Client: One glutamate on a helix of the phosphocarrier protein HPr, from Microbacteriaceae, is ringed by residues of my antibody Fv.

The target sequence is: MTRASQTVVVVNPSGLHARPATELSRLAGSLESSVQIAARGRSVNGASVLGVMSLGIGRGDEIEVTCDGPTADIDLDTLITAVESGLGESLS

The starting Fv is: VH: QVQLVESGGGVVQPGRSLRLSCAASGFTFSRYYMHWVRQAPGKGLEWVALILSKAGVSYYADSVKGRFTISRDNSKNTVYLQVNTLRAEDTALYYCARKIETSSTDDDYSLDYWGQGTLVTVSS VL: QSVLTQPPSVSAAPGQMVTISCSGSSSIFDGNTVSWYQHLPGTAPKLLIYDANKRASGIPDRFSGSKSGTSVTLGITGLQTGDEADYYCGTYDNSRITQVFGGGTKLTVL

Predicted starting complex, target first:
Amino acid sequence: MTRASQTVVVVNPSGLHARPATELSRLAGSLESSVQIAARGRSVNGASVLGVMSLGIGRGDEIEVTCDGPTADIDLDTLITAVESGLGESLS
Amino acid sequence: QVQLVESGGGVVQPGRSLRLSCAASGFTFSRYYMHWVRQAPGKGLEWVALILSKAGVSYYADSVKGRFTISRDNSKNTVYLQVNTLRAEDTALYYCARKIETSSTDDDYSLDYWGQGTLVTVSS
Amino acid sequence: QSVLTQPPSVSAAPGQMVTISCSGSSSIFDGNTVSWYQHLPGTAPKLLIYDANKRASGIPDRFSGSKSGTSVTLGITGLQTGDEADYYCGTYDNSRITQVFGGGTKLTVL
């Protein structure tokens, strides 16, 4: 079992509101690894939109992304890149 | 052990450009956010720029916005600062620093390792 | 210019104790973590305290940090001549995704 994790800053102007939360959870659910998202002493299933939104993440907040599975390192890089890029929202 | 080594400083005339480099070793560079911080003679620390780990997204102090560009090459474990249109007030010792990585429950943005700095002197 | 306010200098004799305050006058200070850095002239700055009260690796326990509301304090007990340095508090401005430092405090050990 391979496990990889990294903290990442959420850069979205309104944080992980419904639209980017849905994209994060869609991406997490598409990956081979099981994905956990942690913040504020809580950990939720990354593939759960309601779970991710329940964390109450605003702009500039950190989340910890943890991937478990044979492709954990690659899947983590995919998720971190997506979060840093704004999960489909324009950052300019 | 963790090591950050800056280079590329020098004496230049106003309006000229320099490229600063920071070579990193002793840690998984591609997992860490990197910063530049400077200190002008007789002054305190001034934060300059931040680059995120993978997407190339960067943030700048207002004093350097539009003139400075931070970048990174994760294959070379190196972060760069392109300093353009230099002014006398850009004269400073430029430090490279690494953001601490802690548990997500801490939300910590501290800079846990720093280099020794590279000196930029803007003189006519 | 700095949104974090520190006294410009403090001094005490060897073996004594000092505290250095750091306060913010804006929302960037409230709700964010605070760090403390030691800067000995001619060396790299060194992280002393992160998350307001946690010592960085290798930092002796005579350095301590505390936070009460928007007021943050670095405490140094058992002062040594080698503690003579500049001390900076730092915090994160989450609205701009930027870092902020205090103006620094020069500690003199007399």

Consultant: That is HPr's Glu84. Binder residues carry HC or LC, for heavy or light chain, and unprefixed residues are HPr's; numbering runs sequentially along each chain. All structures and binding effects here are computed, and would need experiments to confirm them. Each step modifies the parent sequence, the best design so far.

Client: What would you expect from LC Tyr92Trp/Ile97Ala?

Consultant: Expect much weaker binding. In CDR-L3, LC Tyr92 hydrogen-bonds to the Gly60 backbone, while LC Ile97 lies against Val11, Arg59 and Gly60. The variant has no reliable pose. Alanine may sacrifice hydrophobic contact, or tryptophan may crowd the loop.

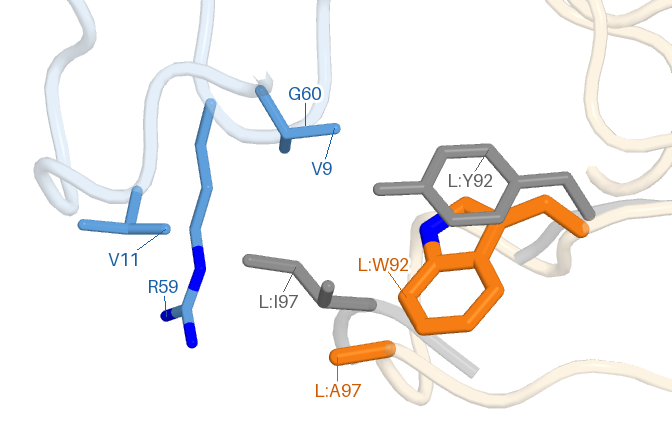
LC Tyr92Trp/Ile97Ala overlaid on the parent pose near Val11, Arg59 and Gly60, with old side chains gray, new ones orange and target residues blue. Here and below, any dashes link polar atoms that lie close in one sampled model; some don't hold up in repeat predictions, and the text doesn't count them.

Client: True or false: HC Tyr59Val/LC Asn94Phe weakens binding.

Consultant: True, and the predicted loss is large. HC Tyr59 only grazes Val11 and Arg59, and LC Asn94 rests on Gly60. The variant cannot be placed confidently; phenylalanine may suit that polar loop poorly.

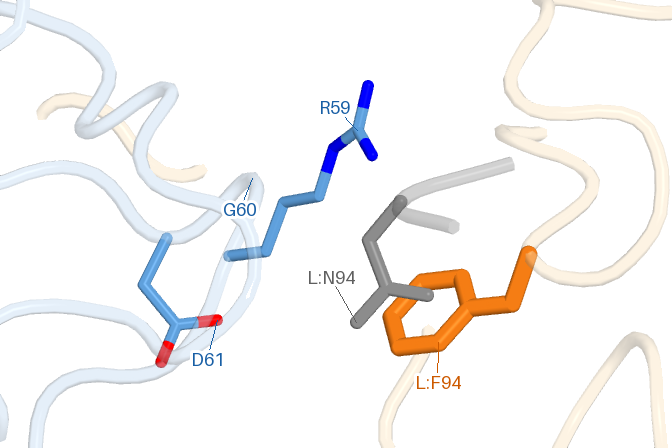
LC Asn94Phe on the parent pose, beside Arg59, Gly60 and Asp61.

Client: What verdict would you give HC Ser104Asn/Asp108Leu?

Consultant: Unfavourable; predicted binding goes down. In CDR-H3, HC Ser104 fits against Ala38 and Glu64, whereas asparagine finds no lasting partner. Leucine meets Glu62 more fully than aspartate does, and HC Asp107 no longer sits near that like charge, but apparently neither compensates.

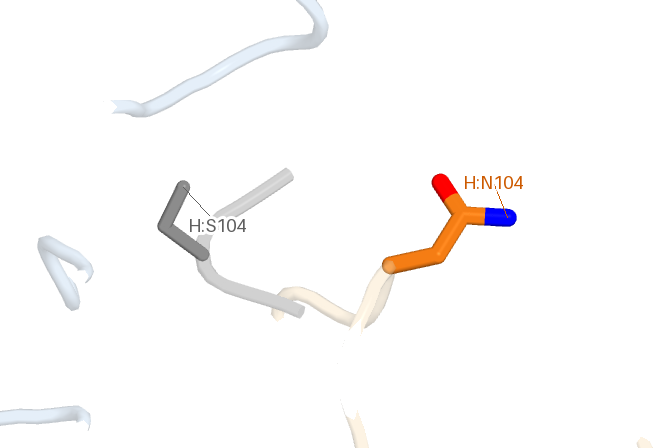
HC Ser104Asn, with the parent overlaid on the new pose and no target residue close enough to draw.

Client: Is binding gained or reduced with HC Ser53Gln/LC Tyr92Phe?

Consultant: Sharply reduced, by prediction. HC Ser53, in CDR-H2, hydrogen-bonds to Gln6 and Glu84, and glutamine may be too long for that space. Phenylalanine also lacks tyrosine's hydroxyl for bonding to Gly60. No dependable pose emerges, and the effects cannot be separated.

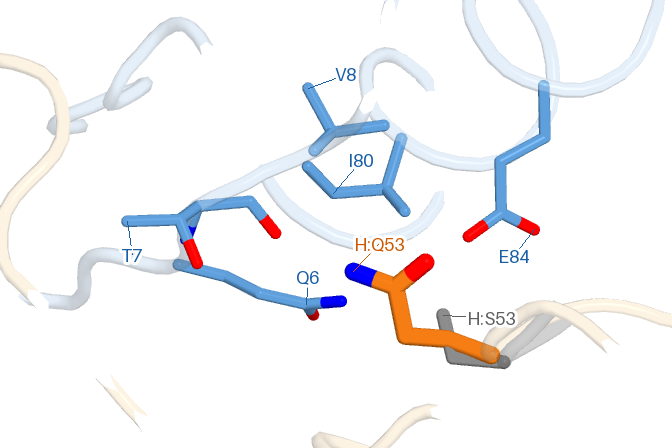
HC Ser53Gln on the parent pose, near Gln6, Ile80 and Glu84.

Client: What should I expect from HC Tyr33Leu/Leu52Asn?

Consultant: Expect far weaker binding, with no settled pose. HC Tyr33, in CDR-H1, links the Val9 backbone and Glu84 through hydrogen bonds that a leucine side chain cannot make. Asparagine also replaces a nonpolar contact with Glu84.

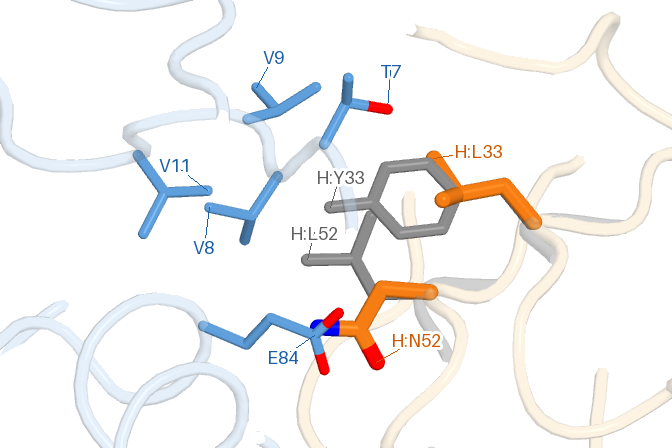
HC Tyr33Leu/Leu52Asn on the parent pose, near Val9, Val11 and Glu84.

Client: True or false: HC Tyr109Asp/LC Asn94Gln makes a weaker binder.

Consultant: True, far weaker in the prediction, and its placement is uncertain. HC Tyr109 bonds to the Gly60 backbone and leans on Glu62, which would plausibly repel aspartate. Glutamine meanwhile lengthens a side chain already touching Gly60.

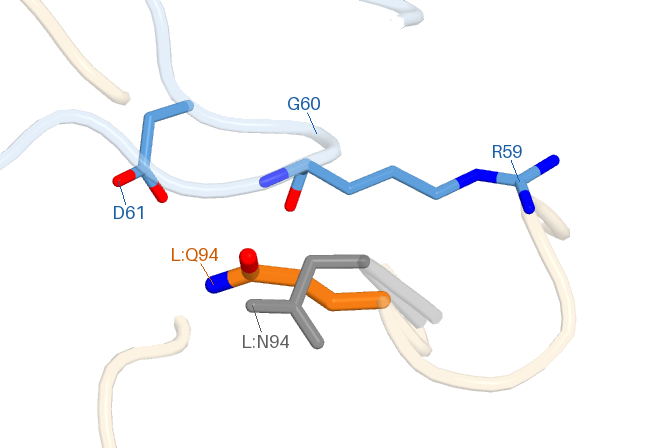
LC Asn94Gln on the parent pose, beside Arg59, Gly60 and Asp61.

Client: Your verdict on HC Lys54Gln/Asp108Leu?

Consultant: Very unfavourable; computed binding falls steeply. HC Lys54 forms a salt bridge with Asp77, bonds to Gln6 and lies along Ile80, while HC Asp108 only brushes Glu62. Losing lysine's charge and reach may matter, but there is no trustworthy pose to check.

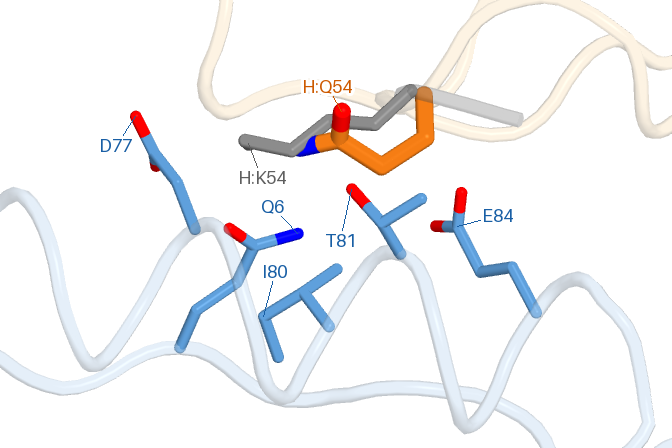
HC Lys54Gln on the parent pose, near Gln6, Asp77 and Ile80.

Client: Does HC Leu52Phe/Asp108Val gain or lose binding?

Consultant: It is predicted to gain, and becomes the parent sequence. HC Phe52 keeps leucine's contact with Glu84 and also reaches Val9 and Val11. HC Val108 still only skims Glu62, but without a like charge, and HC Glu101 gains a hydrogen bond to Thr7. Covering the valines and easing repulsion could both contribute.

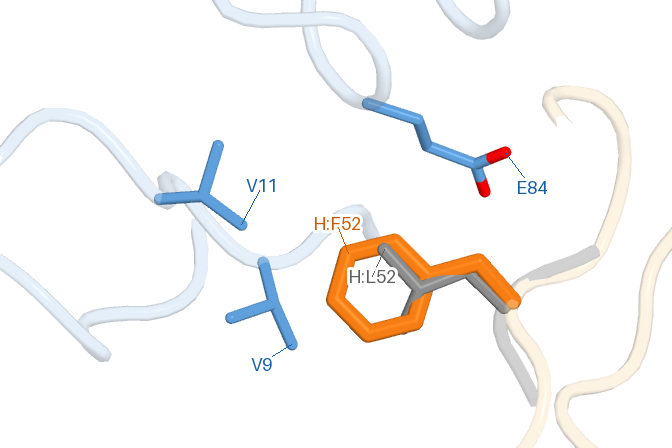
HC Leu52Phe with Val9, Val11 and Glu84.

Client: What would you expect with HC Tyr59Gly/Val108Thr?

Consultant: Expect weaker binding. HC Thr108 makes a backbone hydrogen bond to Glu62, and HC Glu101 meets Gln6, but glycine gives up tyrosine's light contact with Val11 and Arg59. Removing the ring may also loosen CDR-H2.

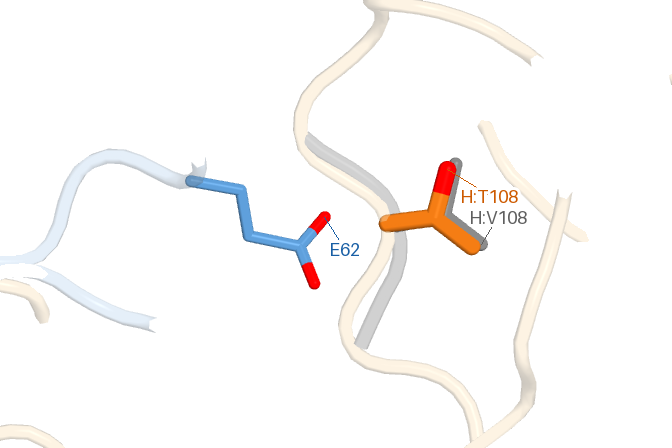
HC Val108Thr beside Glu62.

Client: True or false: HC Ser53Gly/LC Ser95Gly weakens binding.

Consultant: True, greatly so as modelled, leaving no credible pose. Glycine removes the HC Ser53 hydroxyl that bonds to Gln6 and Glu84. LC Ser95 bonds to Arg59 through its backbone, which glycine retains, though added flexibility could unsettle either loop.

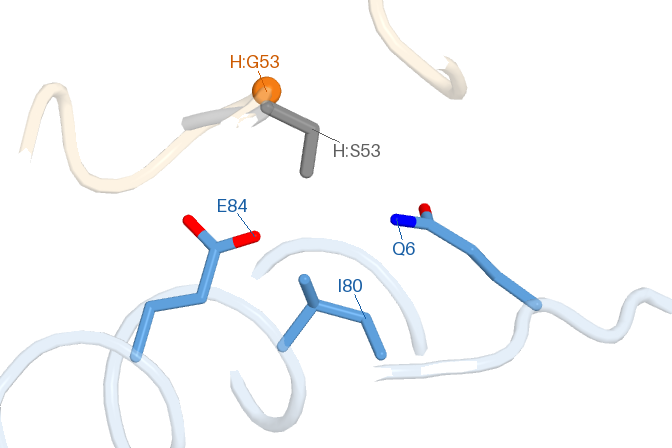
HC Ser53Gly on the parent pose, near Gln6, Ile80 and Glu84.

Client: How would you judge HC Ile100Met/Thr102Ser?

Consultant: Favourable; predicted binding goes up, and both substitutions join the parent sequence. HC Thr102 scarcely reaches Thr7 and Glu64, whereas the smaller serine settles against Thr7 and hydrogen-bonds to Glu62. HC Ser104 adds backbone bonds with Arg40 and Gly41, although HC Glu101 loses its Thr7 bond and HC Tyr33 its packing against Glu84. CDR-H3 seems to fit better. Neither residue at HC position 100 holds a target contact, so any effect there is probably indirect.

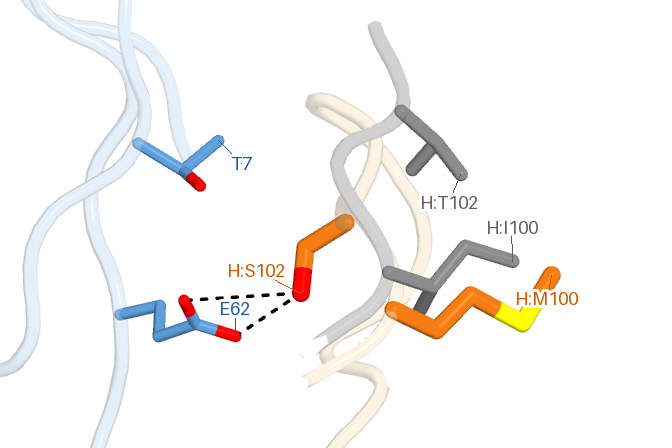
HC Ile100Met/Thr102Ser with Thr7 and Glu62.

Client: Is binding gained or reduced with HC Tyr33Phe/Tyr109His?

Consultant: Greatly reduced, in the prediction. The new rings still touch Val9 and Glu62 respectively, but the tyrosines' hydrogen bonds to Val9, Glu84 and Gly60 disappear, as does the LC Asn94 bond to Arg59. This suggests that ring packing alone is insufficient at one or both positions.

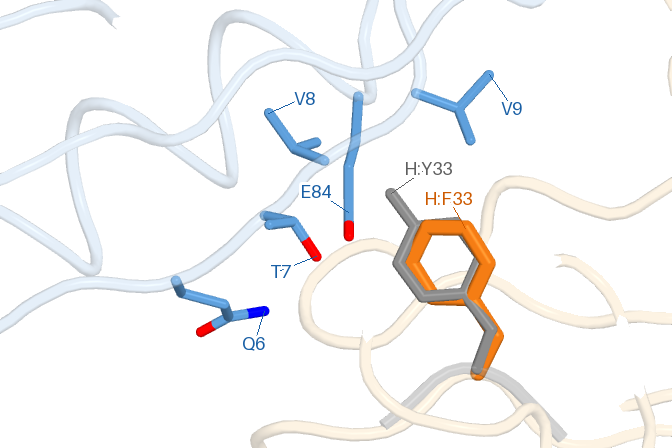
HC Tyr33Phe near Val9 and Glu84.

Client: What do you expect from HC Phe52Asp/Tyr109Phe?

Consultant: Expect much weaker binding, without a well-defined pose. Aspartate would uncover Val9 and Val11 and put negative charge beside Glu84, while phenylalanine lacks the hydroxyl that bonds to Gly60. Either could be costly.

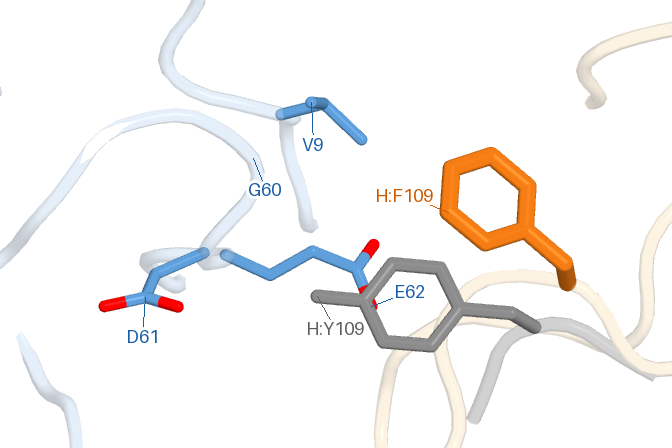
HC Tyr109Phe on the parent pose, near Gly60 and Glu62.

Client: True or false: LC Tyr92Met/Asn94Lys weakens binding.

Consultant: False; predicted binding strengthens, making this the parent sequence. Lysine trades asparagine's hydrogen bonds to Arg59 and Asp61 for a salt bridge with Asp61, despite approaching the positive Arg40. Methionine loses tyrosine's Gly60 bond and only brushes Val9 and Gly60. Elsewhere, HC Val57 meets Leu91, HC Tyr59 settles on Val11 and the HC Val108 backbone bonds to Glu62, while HC Arg31 loses a salt bridge with Asp73. The new charge pair plausibly helps, but neither substitution is tested alone.

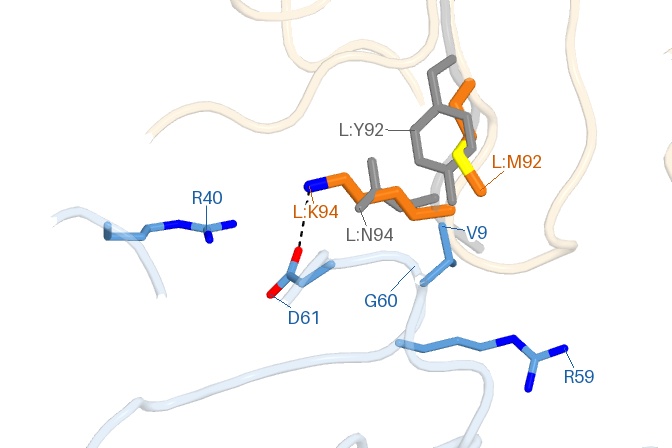
LC Tyr92Met/Asn94Lys with Val9, Arg40, Gly60 and Asp61.

Client: What is your verdict on HC Arg31Gln/Tyr33Ile?

Consultant: Strongly unfavourable for predicted binding, and the pose changes. Glutamine loses arginine's hydrogen bond to the Ser5 backbone. Isoleucine touches Leu50 instead of bridging Val9 and Glu84, suggesting that the original CDR-H1 contacts help position the antibody.

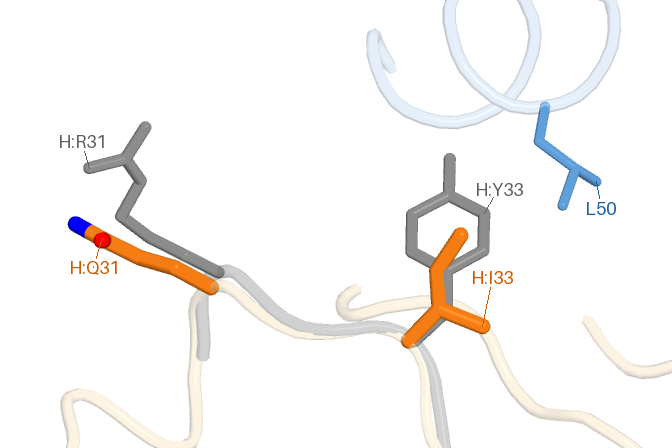
HC Arg31Gln/Tyr33Ile with HPr's Leu50, the parent overlaid on the new pose.

Client: Which design comes out best?

Consultant: The one combining HC Leu52Phe/Ile100Met/Thr102Ser/Asp108Val with LC Tyr92Met/Asn94Lys. It is predicted to bind far better than the start, with a confidently modelled interface.

Its sequence is: VH: QVQLVESGGGVVQPGRSLRLSCAASGFTFSRYYMHWVRQAPGKGLEWVALIFSKAGVSYYADSVKGRFTISRDNSKNTVYLQVNTLRAEDTALYYCARKMESSSTDDVYSLDYWGQGTLVTVSS VL: QSVLTQPPSVSAAPGQMVTISCSGSSSIFDGNTVSWYQHLPGTAPKLLIYDANKRASGIPDRFSGSKSGTSVTLGITGLQTGDEADYYCGTMDKSRITQVFGGGTKLTVL

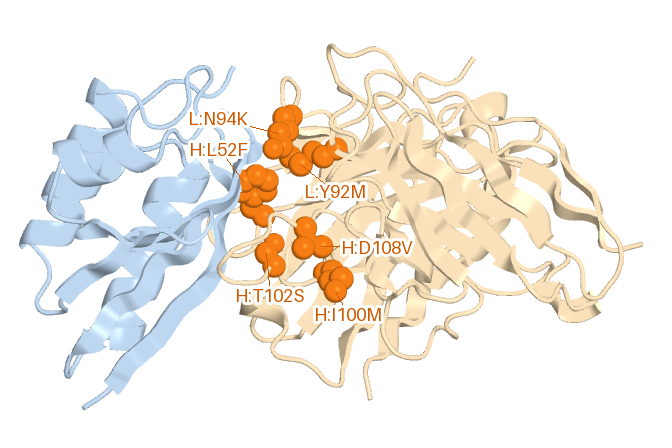
The final complex, with HPr pale blue, the binder pale orange and side chains changed from the start as orange spheres.

Client: So what does HPr want from a binder?

Consultant: Around Glu84 and Gln6, the predictions favour hydrogen bonding from HC Tyr33, the small HC Ser53 and the long HC Lys54, with aromatic HC Phe52 covering Val9 and Val11. From Gly60 to Glu62, they favour hydroxyls at HC Tyr109 and HC Ser102, nonpolar HC Val108, and positive partners for the acids: HC Lys99 for Glu62 and LC Lys94 for Asp61. LC Ile97 adds hydrophobic contact with Val11, while LC position 92 can do without tyrosine.

Because the substitutions come in pairs, individual roles remain inferences. Still, the predictions argue against stripping the hydroxyls from HC Tyr33 and HC Tyr109, resizing HC Ser53, or placing acids at HC positions 52 and 109, beside HPr's glutamates.